A tryptophan sits on a strand of this MORN repeat protein from Pseudomonadota, offering a broad ring to pack against and a nitrogen that can donate a hydrogen bond. The protein is our target, and the binder is an 87-residue minibinder. Every structure and binding effect here is computed, not measured.

Target sequence: MKQNGIITNSETTTYYKNGKIHREDGPAIEWINGNKHWLLSDRLHRTDGPAIDLVETELGTVKKWSINGKYHREDGPAVEFGNGYKEWWIDGEQITEEEFNQIQESKQA

Starting binder: NAYEKELKKLSPEDRKEFLEVQKDIEELAKKMIKDDDENVPSYDVLQFKVLYGGPGGPKPIKYSPKKRKKAERLFFEFEIEIIKENQ

Backbone model:
Amino acid sequence: MKQNGIITNSETTTYYKNGKIHREDGPAIEWINGNKHWLLSDRLHRTDGPAIDLVETELGTVKKWSINGKYHREDGPAVEFGNGYKEWWIDGEQITEEEFNQIQESKQA
Amino acid sequence: NAYEKELKKLSPEDRKEFLEVQKDIEELAKKMIKDDDENVPSYDVLQFKVLYGGPGGPKPIKYSPKKRKKAERLFFEFEIEIIKENQ
Repeated sequence: MKQNGIITNSETTTYYKNGKIHREDGPAIEWINGNKHWLLSDRLHRTDGPAIDLVETELGTVKKWSINGKYHREDGPAVEFGNGYKEWWIDGEQITEEEFNQIQESKQA
Repeated sequence: NAYEKELKKLSPEDRKEFLEVQKDIEELAKKMIKDDDENVPSYDVLQFKVLYGGPGGPKPIKYSPKKRKKAERLFFEFEIEIIKENQ
């Protein structure tokens, strides 16, 4: 299909559907260096791992979890750098680690 | 302001390159808001489209592989410095 396809150059392979970056069964953007982004319809999205996965930066790995274009992770920090830096996000809103832990504890009560 | 403070730390050449990419990202965002404001991609996705092209990205692509790599580094470093200022 002309509106669906794969665009490849020397650095990246990008999957698209209906004119938007999109792939359901893997990363929609793959860099030759191993960096990966998961997207559905131009929105960063992944349920079984980070939607942004950078394998080597000045700060080590960079992993960011996102659902439907909003940073989100319920079982840990939604942003993790290899140097230990972390951010907690629920449905696109950044919260503190303490607030995150309180939310998780309330789910068990 | 923190944005202008971090811009002044860049060399003149790096600042020019940073601002050129930022302008292209903002122009793409404006175009996509006009076309479909409910599905405007996040900044990371807009940056990818500006630097690498692809569906809905600007044509022709202005950025060689060397310029893409430099731009990605500058924007990542800028993000880090803003994070430090918010802590």

The binder's third helix lays Phe48 and Tyr52 against that tryptophan, Trp31, while its fourth helix reaches the target loop around Leu59. Each step mutates the baseline, meaning the best design so far.

## Step 1: Y52A and E77K

What do Y52A and E77K do to complex formation? It is predicted to be strongly disfavoured. Binder Tyr52 rests against target Glu11, Thr12 and Trp31 and hydrogen-bonds to the tryptophan, and alanine keeps none of this. Lys77 removes a like-charge pairing with target Glu58, but also the contact. The missing ring is a plausible cause, though the mutations are not separated.

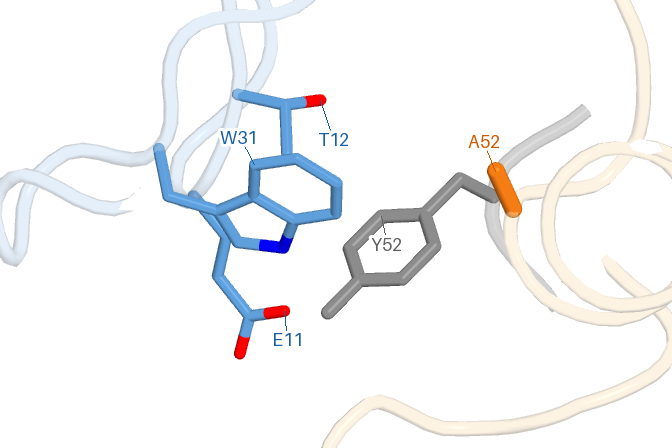
Y52A beside target Glu11, Thr12 and Trp31, with the old side chain gray, the new one orange and target residues blue. Only one of the repeated predictions is pictured each time, with dashes for its possible hydrogen bonds; the text counts only contacts that most of the models share.

## Step 2: K49Y

Does K49Y make a weaker binder? Yes, a much weaker one in the prediction. On helix 3, Lys49 touches target Ile21 and forms a salt bridge with Asp42. Tyrosine reaches both and hydrogen-bonds to Asp42, which suggests that a neutral bond is a poor substitute for the charge.

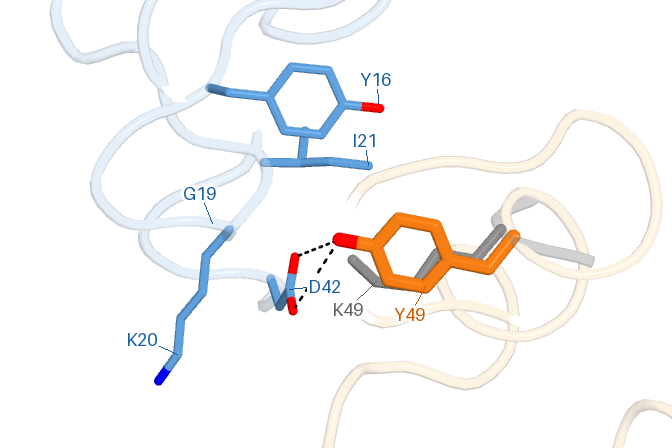
K49Y among target Tyr16, Lys20, Ile21 and Asp42.

## Step 3: Y52W

How does Y52W fare against the baseline? It is predicted to fare far worse. The binder can no longer be placed reliably, so there are no new contacts to read. Tryptophan may be too bulky for the spot beside target Trp31, and it lacks tyrosine's hydroxyl.

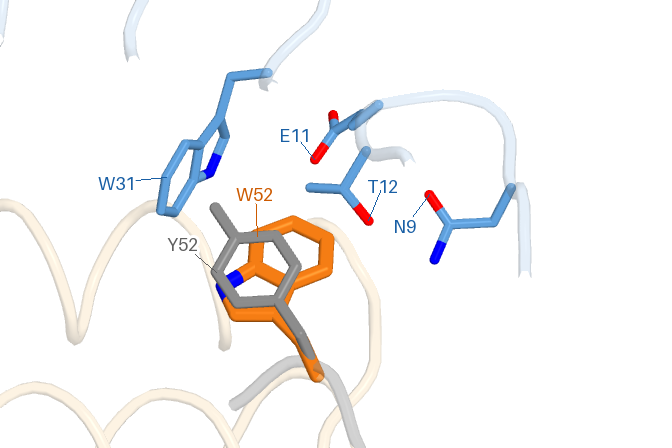
Y52W with target Asn9, Glu11, Thr12 and Trp31.

## Step 4: P41E

Would P41E be a gain or a loss for binding? A predicted loss. The binder's loop proline leans on target Asp42, whereas glutamate meets target Gly69 in a shifted pose. Binder Asp44 gains contacts with target Ile52 and Lys64, but these apparently do not offset swapping a rigid residue for an acid near another acid.

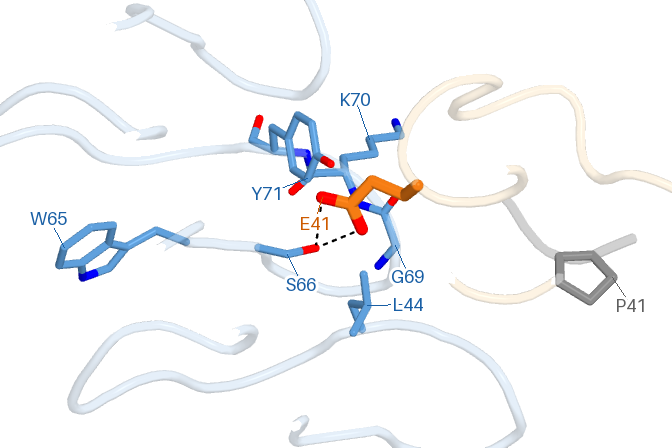
P41E near target Leu44, Gly69 and Tyr71, with the old binder laid onto the new pose.

## Step 5: K49F and E79K

Do K49F and E79K improve binding? No, they make predicted binding much worse. The original residues form salt bridges with target Asp42 and Lys64, respectively. The variant docks differently, with Phe49 against target Leu39 and Leu44 and Lys79 paired with target Glu87. Losing the original charge pairs may be what unseats it.

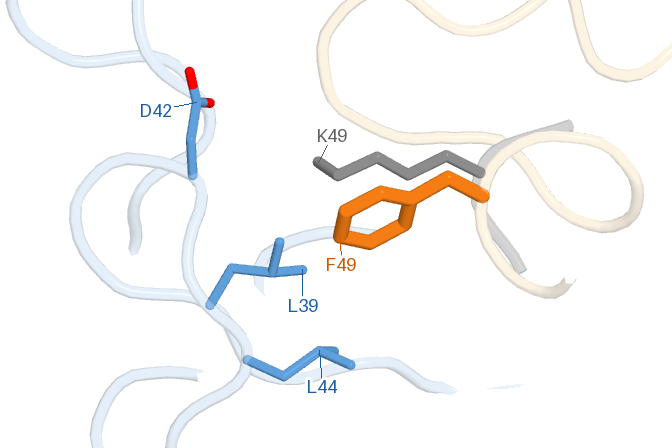
K49F near target Leu39, Asp42 and Leu44, with the old binder laid onto the new pose.

## Step 6: R73A and E77G

Do R73A and E77G make a gain-of-binding variant? No, computed binding falls sharply. Both new helix 4 residues only graze the target, the pose shifts, and binder Phe76 leaves target Thr57 and Val62. New hydrogen bonds from binder Ser42 do not rescue it. Glycine may loosen the helix, though either mutation could contribute.

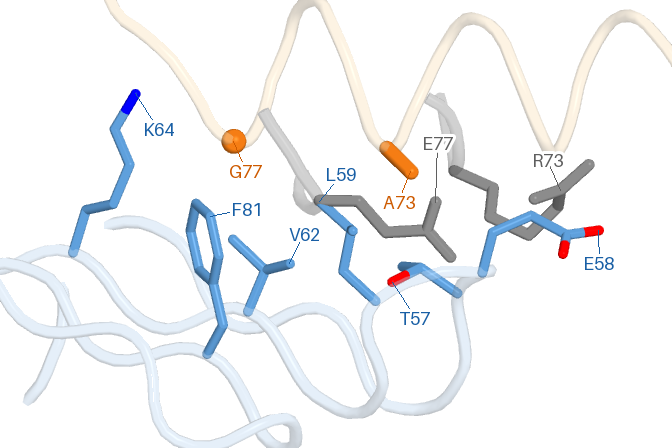
E77G and R73A near target Thr57, Glu58, Leu59 and Val62, with the old binder laid onto the new pose.

## Step 7: K49A and P65K

How do K49A and P65K affect complex formation? It is predicted to be heavily disfavoured, and no dependable pose emerges. Alanine cannot make a salt bridge to target Asp42, while lysine replaces a helix 4 proline that sits against target Glu11. Their shares of the loss are unknown.

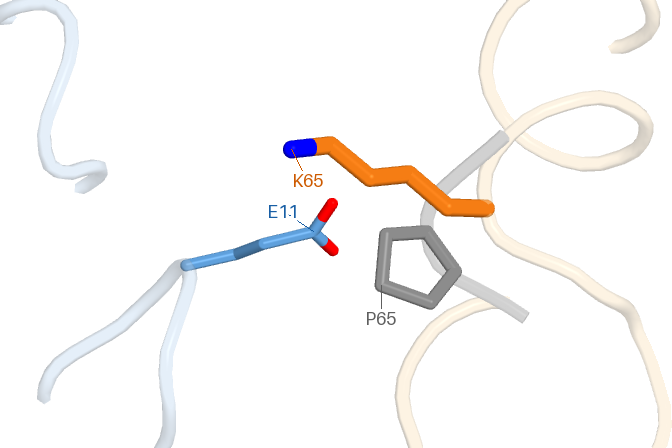
P65K beside target Glu11.

## Step 8: F48L and G56P

Is the binder weaker with F48L and G56P? Yes, it is predicted to be far weaker, and its placement becomes uncertain. Phe48 nestles among target Ile21, Ile29 and Trp31, a surface that leucine may cover less well. Gly56 only brushes target Gly19, but a proline there could distort the binder's loop.

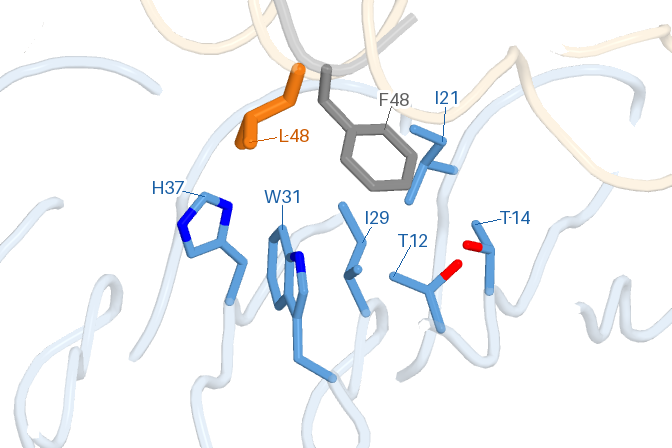
F48L near target Ile21, Ile29 and Trp31, with the variant laid onto the earlier design's pose.

## Step 9: I80A

How does I80A compare with the baseline? It is predicted to fare better, and it becomes the new baseline. On helix 4, alanine gives up most of isoleucine's contact with target Leu59. Elsewhere, binder Asp44 meets target Ile52 and takes over the salt bridge to Lys64 from binder Glu79. Binder Arg73 reaches target Glu58, while Phe76 leaves target Val62. The smaller side chain may let the helices settle more comfortably.

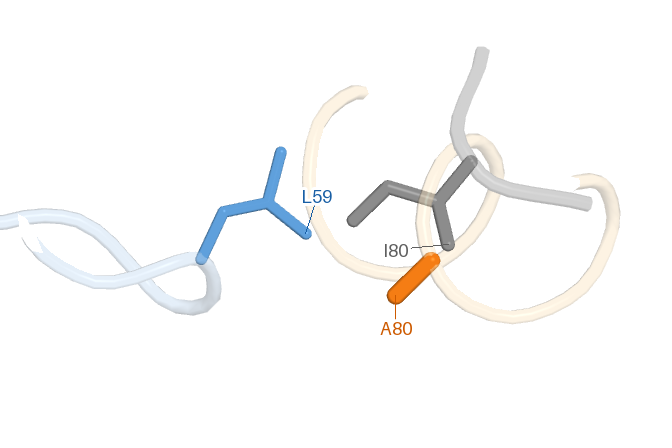
I80A beside target Leu59.

## Step 10: R68Q and K69L

Are R68Q and K69L a gain or a loss? A large predicted loss, with no trustworthy pose. Arg68 on helix 4 forms a salt bridge with target Glu11, which Lys69 scarcely reaches. Removing both positive charges probably leaves that acid poorly matched.

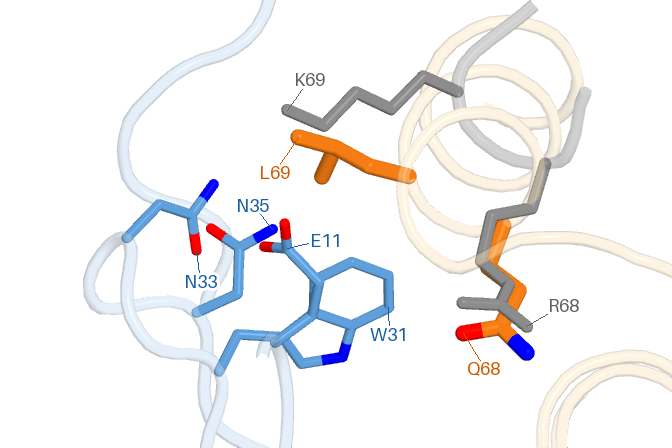
K69L and R68Q with target Glu11, Trp31, Asn33 and Asn35.

## Step 11: P55D

Does P55D improve binding? No, modelled binding gets worse. This binder loop proline lies across target Ile7, Tyr16 and the stretch from Gly19 to Ile21. Aspartate makes only glancing contact, and binder Pro41 also parts from target Asp42. A charged group seems ill suited to a patch that accommodates a nonpolar ring.

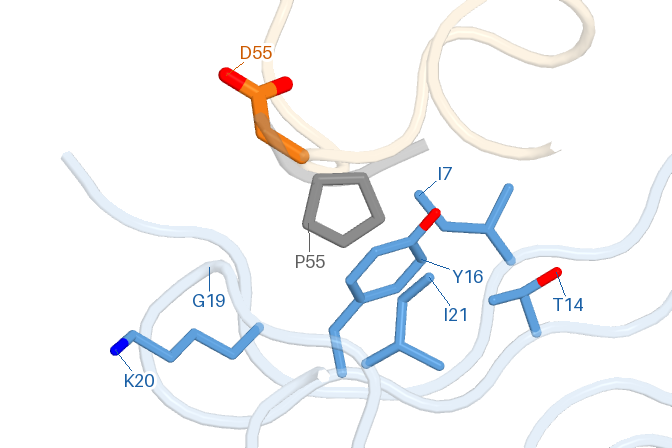
P55D among target Ile7, Tyr16, Gly19, Lys20 and Ile21.

## Step 12: R68Q

Should R68Q alone count as a gain-of-binding variant? No, it is predicted to lose a great deal of binding. Glutamine hardly reaches target Glu11, the salt bridge disappears, and binder Tyr52 loses its own contact with Glu11. With Lys69 intact this time, the result points to the arginine's charge and reach.

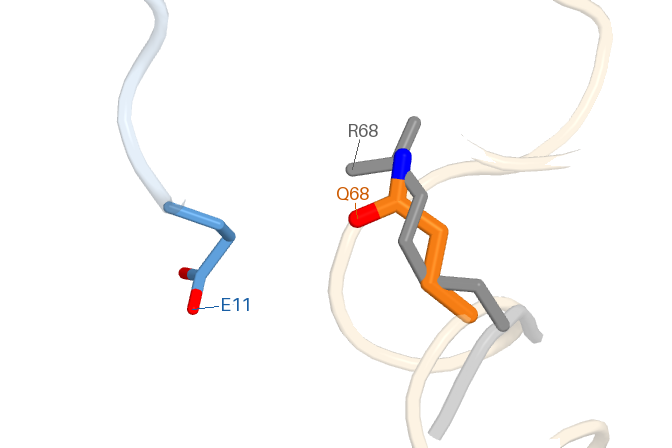
R68Q beside target Glu11.

## Step 13: P41L and A80P

What happens to complex formation with P41L and A80P? It is predicted to be strongly disfavoured. Leu41 loses proline's hold on target Asp42, and Pro80 finds no lasting partner. As the pose shifts, binder Phe76 leaves target Leu59. A proline within helix 4 could bend it, though the loop mutation may matter too.

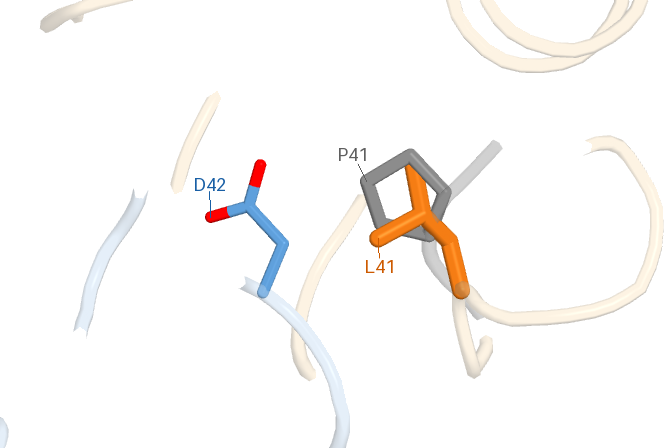
P41L beside target Asp42.

## Step 14: P41G and P65Y

Do P41G and P65Y weaken the binder? Yes, greatly, according to the prediction. Glycine retains only a trace of the contact with target Asp42, while Tyr65 sits against target Glu11 as proline does. These modest contact changes hardly explain the drop, but losing both prolines may cost backbone rigidity.

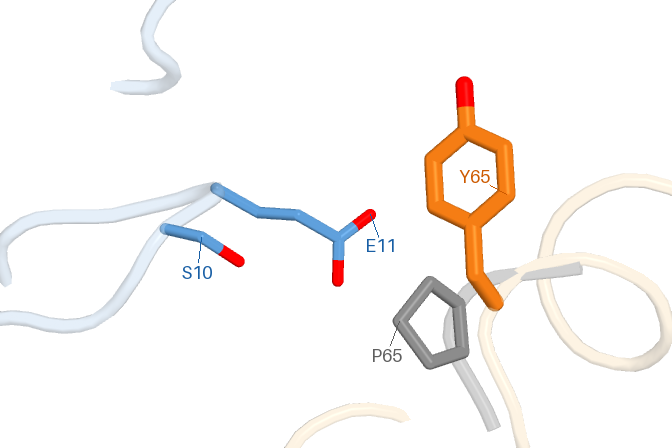
P65Y with target Ser10 and Glu11.

## Step 15: K49Q and F76D

How does the binder fare with K49Q and F76D? Far worse than the baseline, in the model. Gln49 loses the salt bridge to target Asp42. Phe76 covers target Leu54, Thr57 and Leu59, whereas aspartate merely skims the last two. A charge pair and a hydrophobic contact vanish together, and either could be costly.

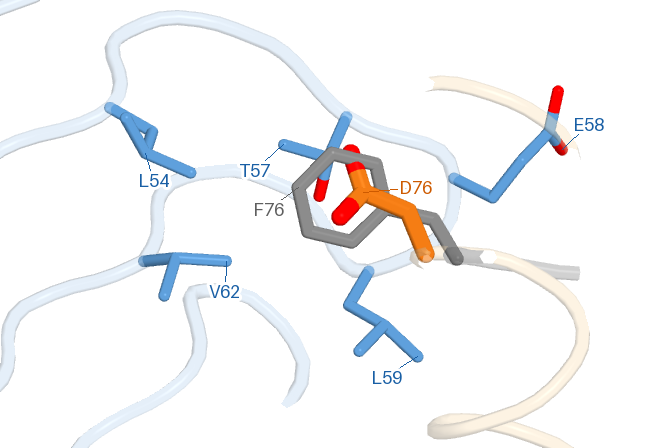
F76D among target Leu54, Thr57, Glu58, Leu59 and Val62.

## Step 16: R73E and E79V

Would R73E with E79V be a gain or a loss? A predicted gain, and both join I80A in the baseline. On helix 4, Val79 keeps glutamate's contact with target Leu59 but not with Phe81. Glu73 touches target Glu58 as arginine does, now bringing like charges together. The contacts offer no clear explanation. Valine may suit the neighbouring leucine better than an acid does, but neither mutation is tested alone.

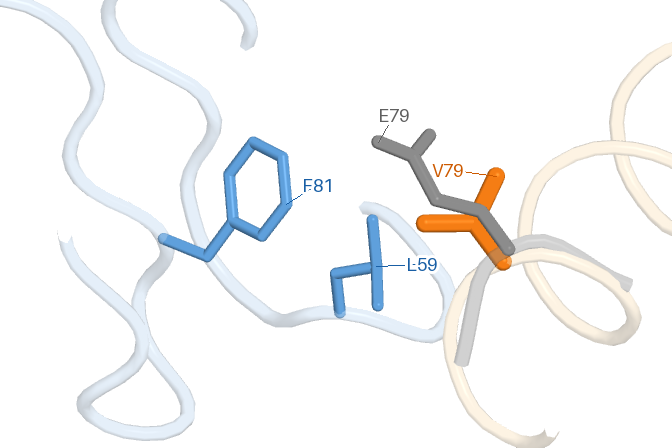
E79V with target Leu59 and Phe81.

## Step 17: K49N

Does K49N improve binding? No, expected binding is much worse, and the complex cannot be modelled with confidence. Asparagine is short and neutral, so it cannot reproduce lysine's salt bridge to target Asp42. As with tyrosine, the missing charge is the likely problem.

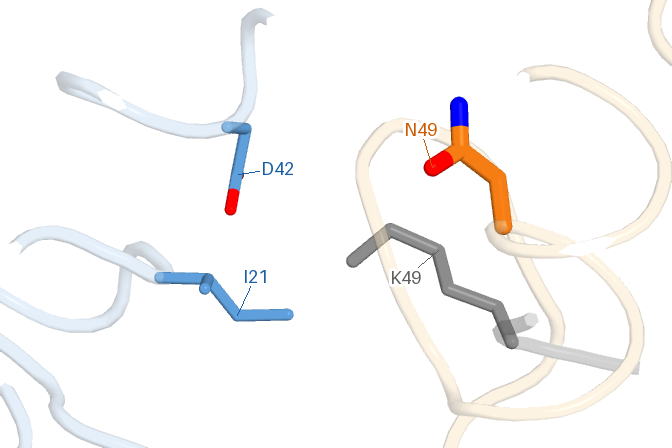
K49N with target Ile21 and Asp42.

## Step 18: V45I

Is V45I a gain-of-binding variant? No, predicted binding is about the same, and the baseline keeps valine. Both side chains reach from helix 3 to target Leu39 and Leu44. The extra carbon seems to fit without adding anything useful.

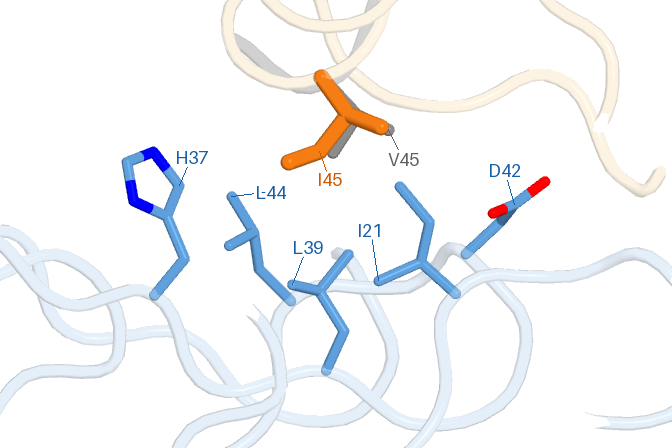
V45I among target Ile21, His37, Leu39, Asp42 and Leu44.

## What this target wants

The best design comes from step 16 and carries R73E, E79V and I80A. It is predicted to bind far better than the starting binder, with a confidently modelled interface.

Final binder: NAYEKELKKLSPEDRKEFLEVQKDIEELAKKMIKDDDENVPSYDVLQFKVLYGGPGGPKPIKYSPKKRKKAEELFFEFVAEIIKENQ

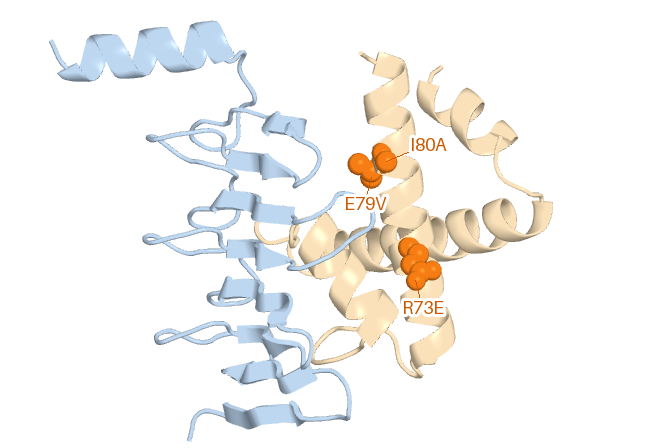
The final complex, with the target pale blue, the binder pale orange and side chains that differ from the start as orange spheres.

On helix 3, the predictions favour keeping Tyr52 against target Trp31, where even another aromatic, tryptophan, does poorly. Binder Phe48 also covers that ring, and Phe76 on helix 4 covers target Leu54 and Leu59. Both phenylalanines look worth keeping, although each is changed only alongside another mutation. Binder position 45 accepts valine or isoleucine against target Leu39 and Leu44.

Around this packing, the predictions favour long, positive side chains: Lys49 for target Asp42 and Arg68 for target Glu11. Single neutral replacements at either position are very costly. They also favour the binder's loop prolines, Pro41 and Pro55, over acids.

The room for predicted improvement lies on helix 4 near target Leu59, with a small alanine at position 80 and the combination of Glu73 and Val79. Variants that put glycine at 77 or proline at 80 fare badly, though each carries a second mutation, so helix-breaking residues are probably best avoided there.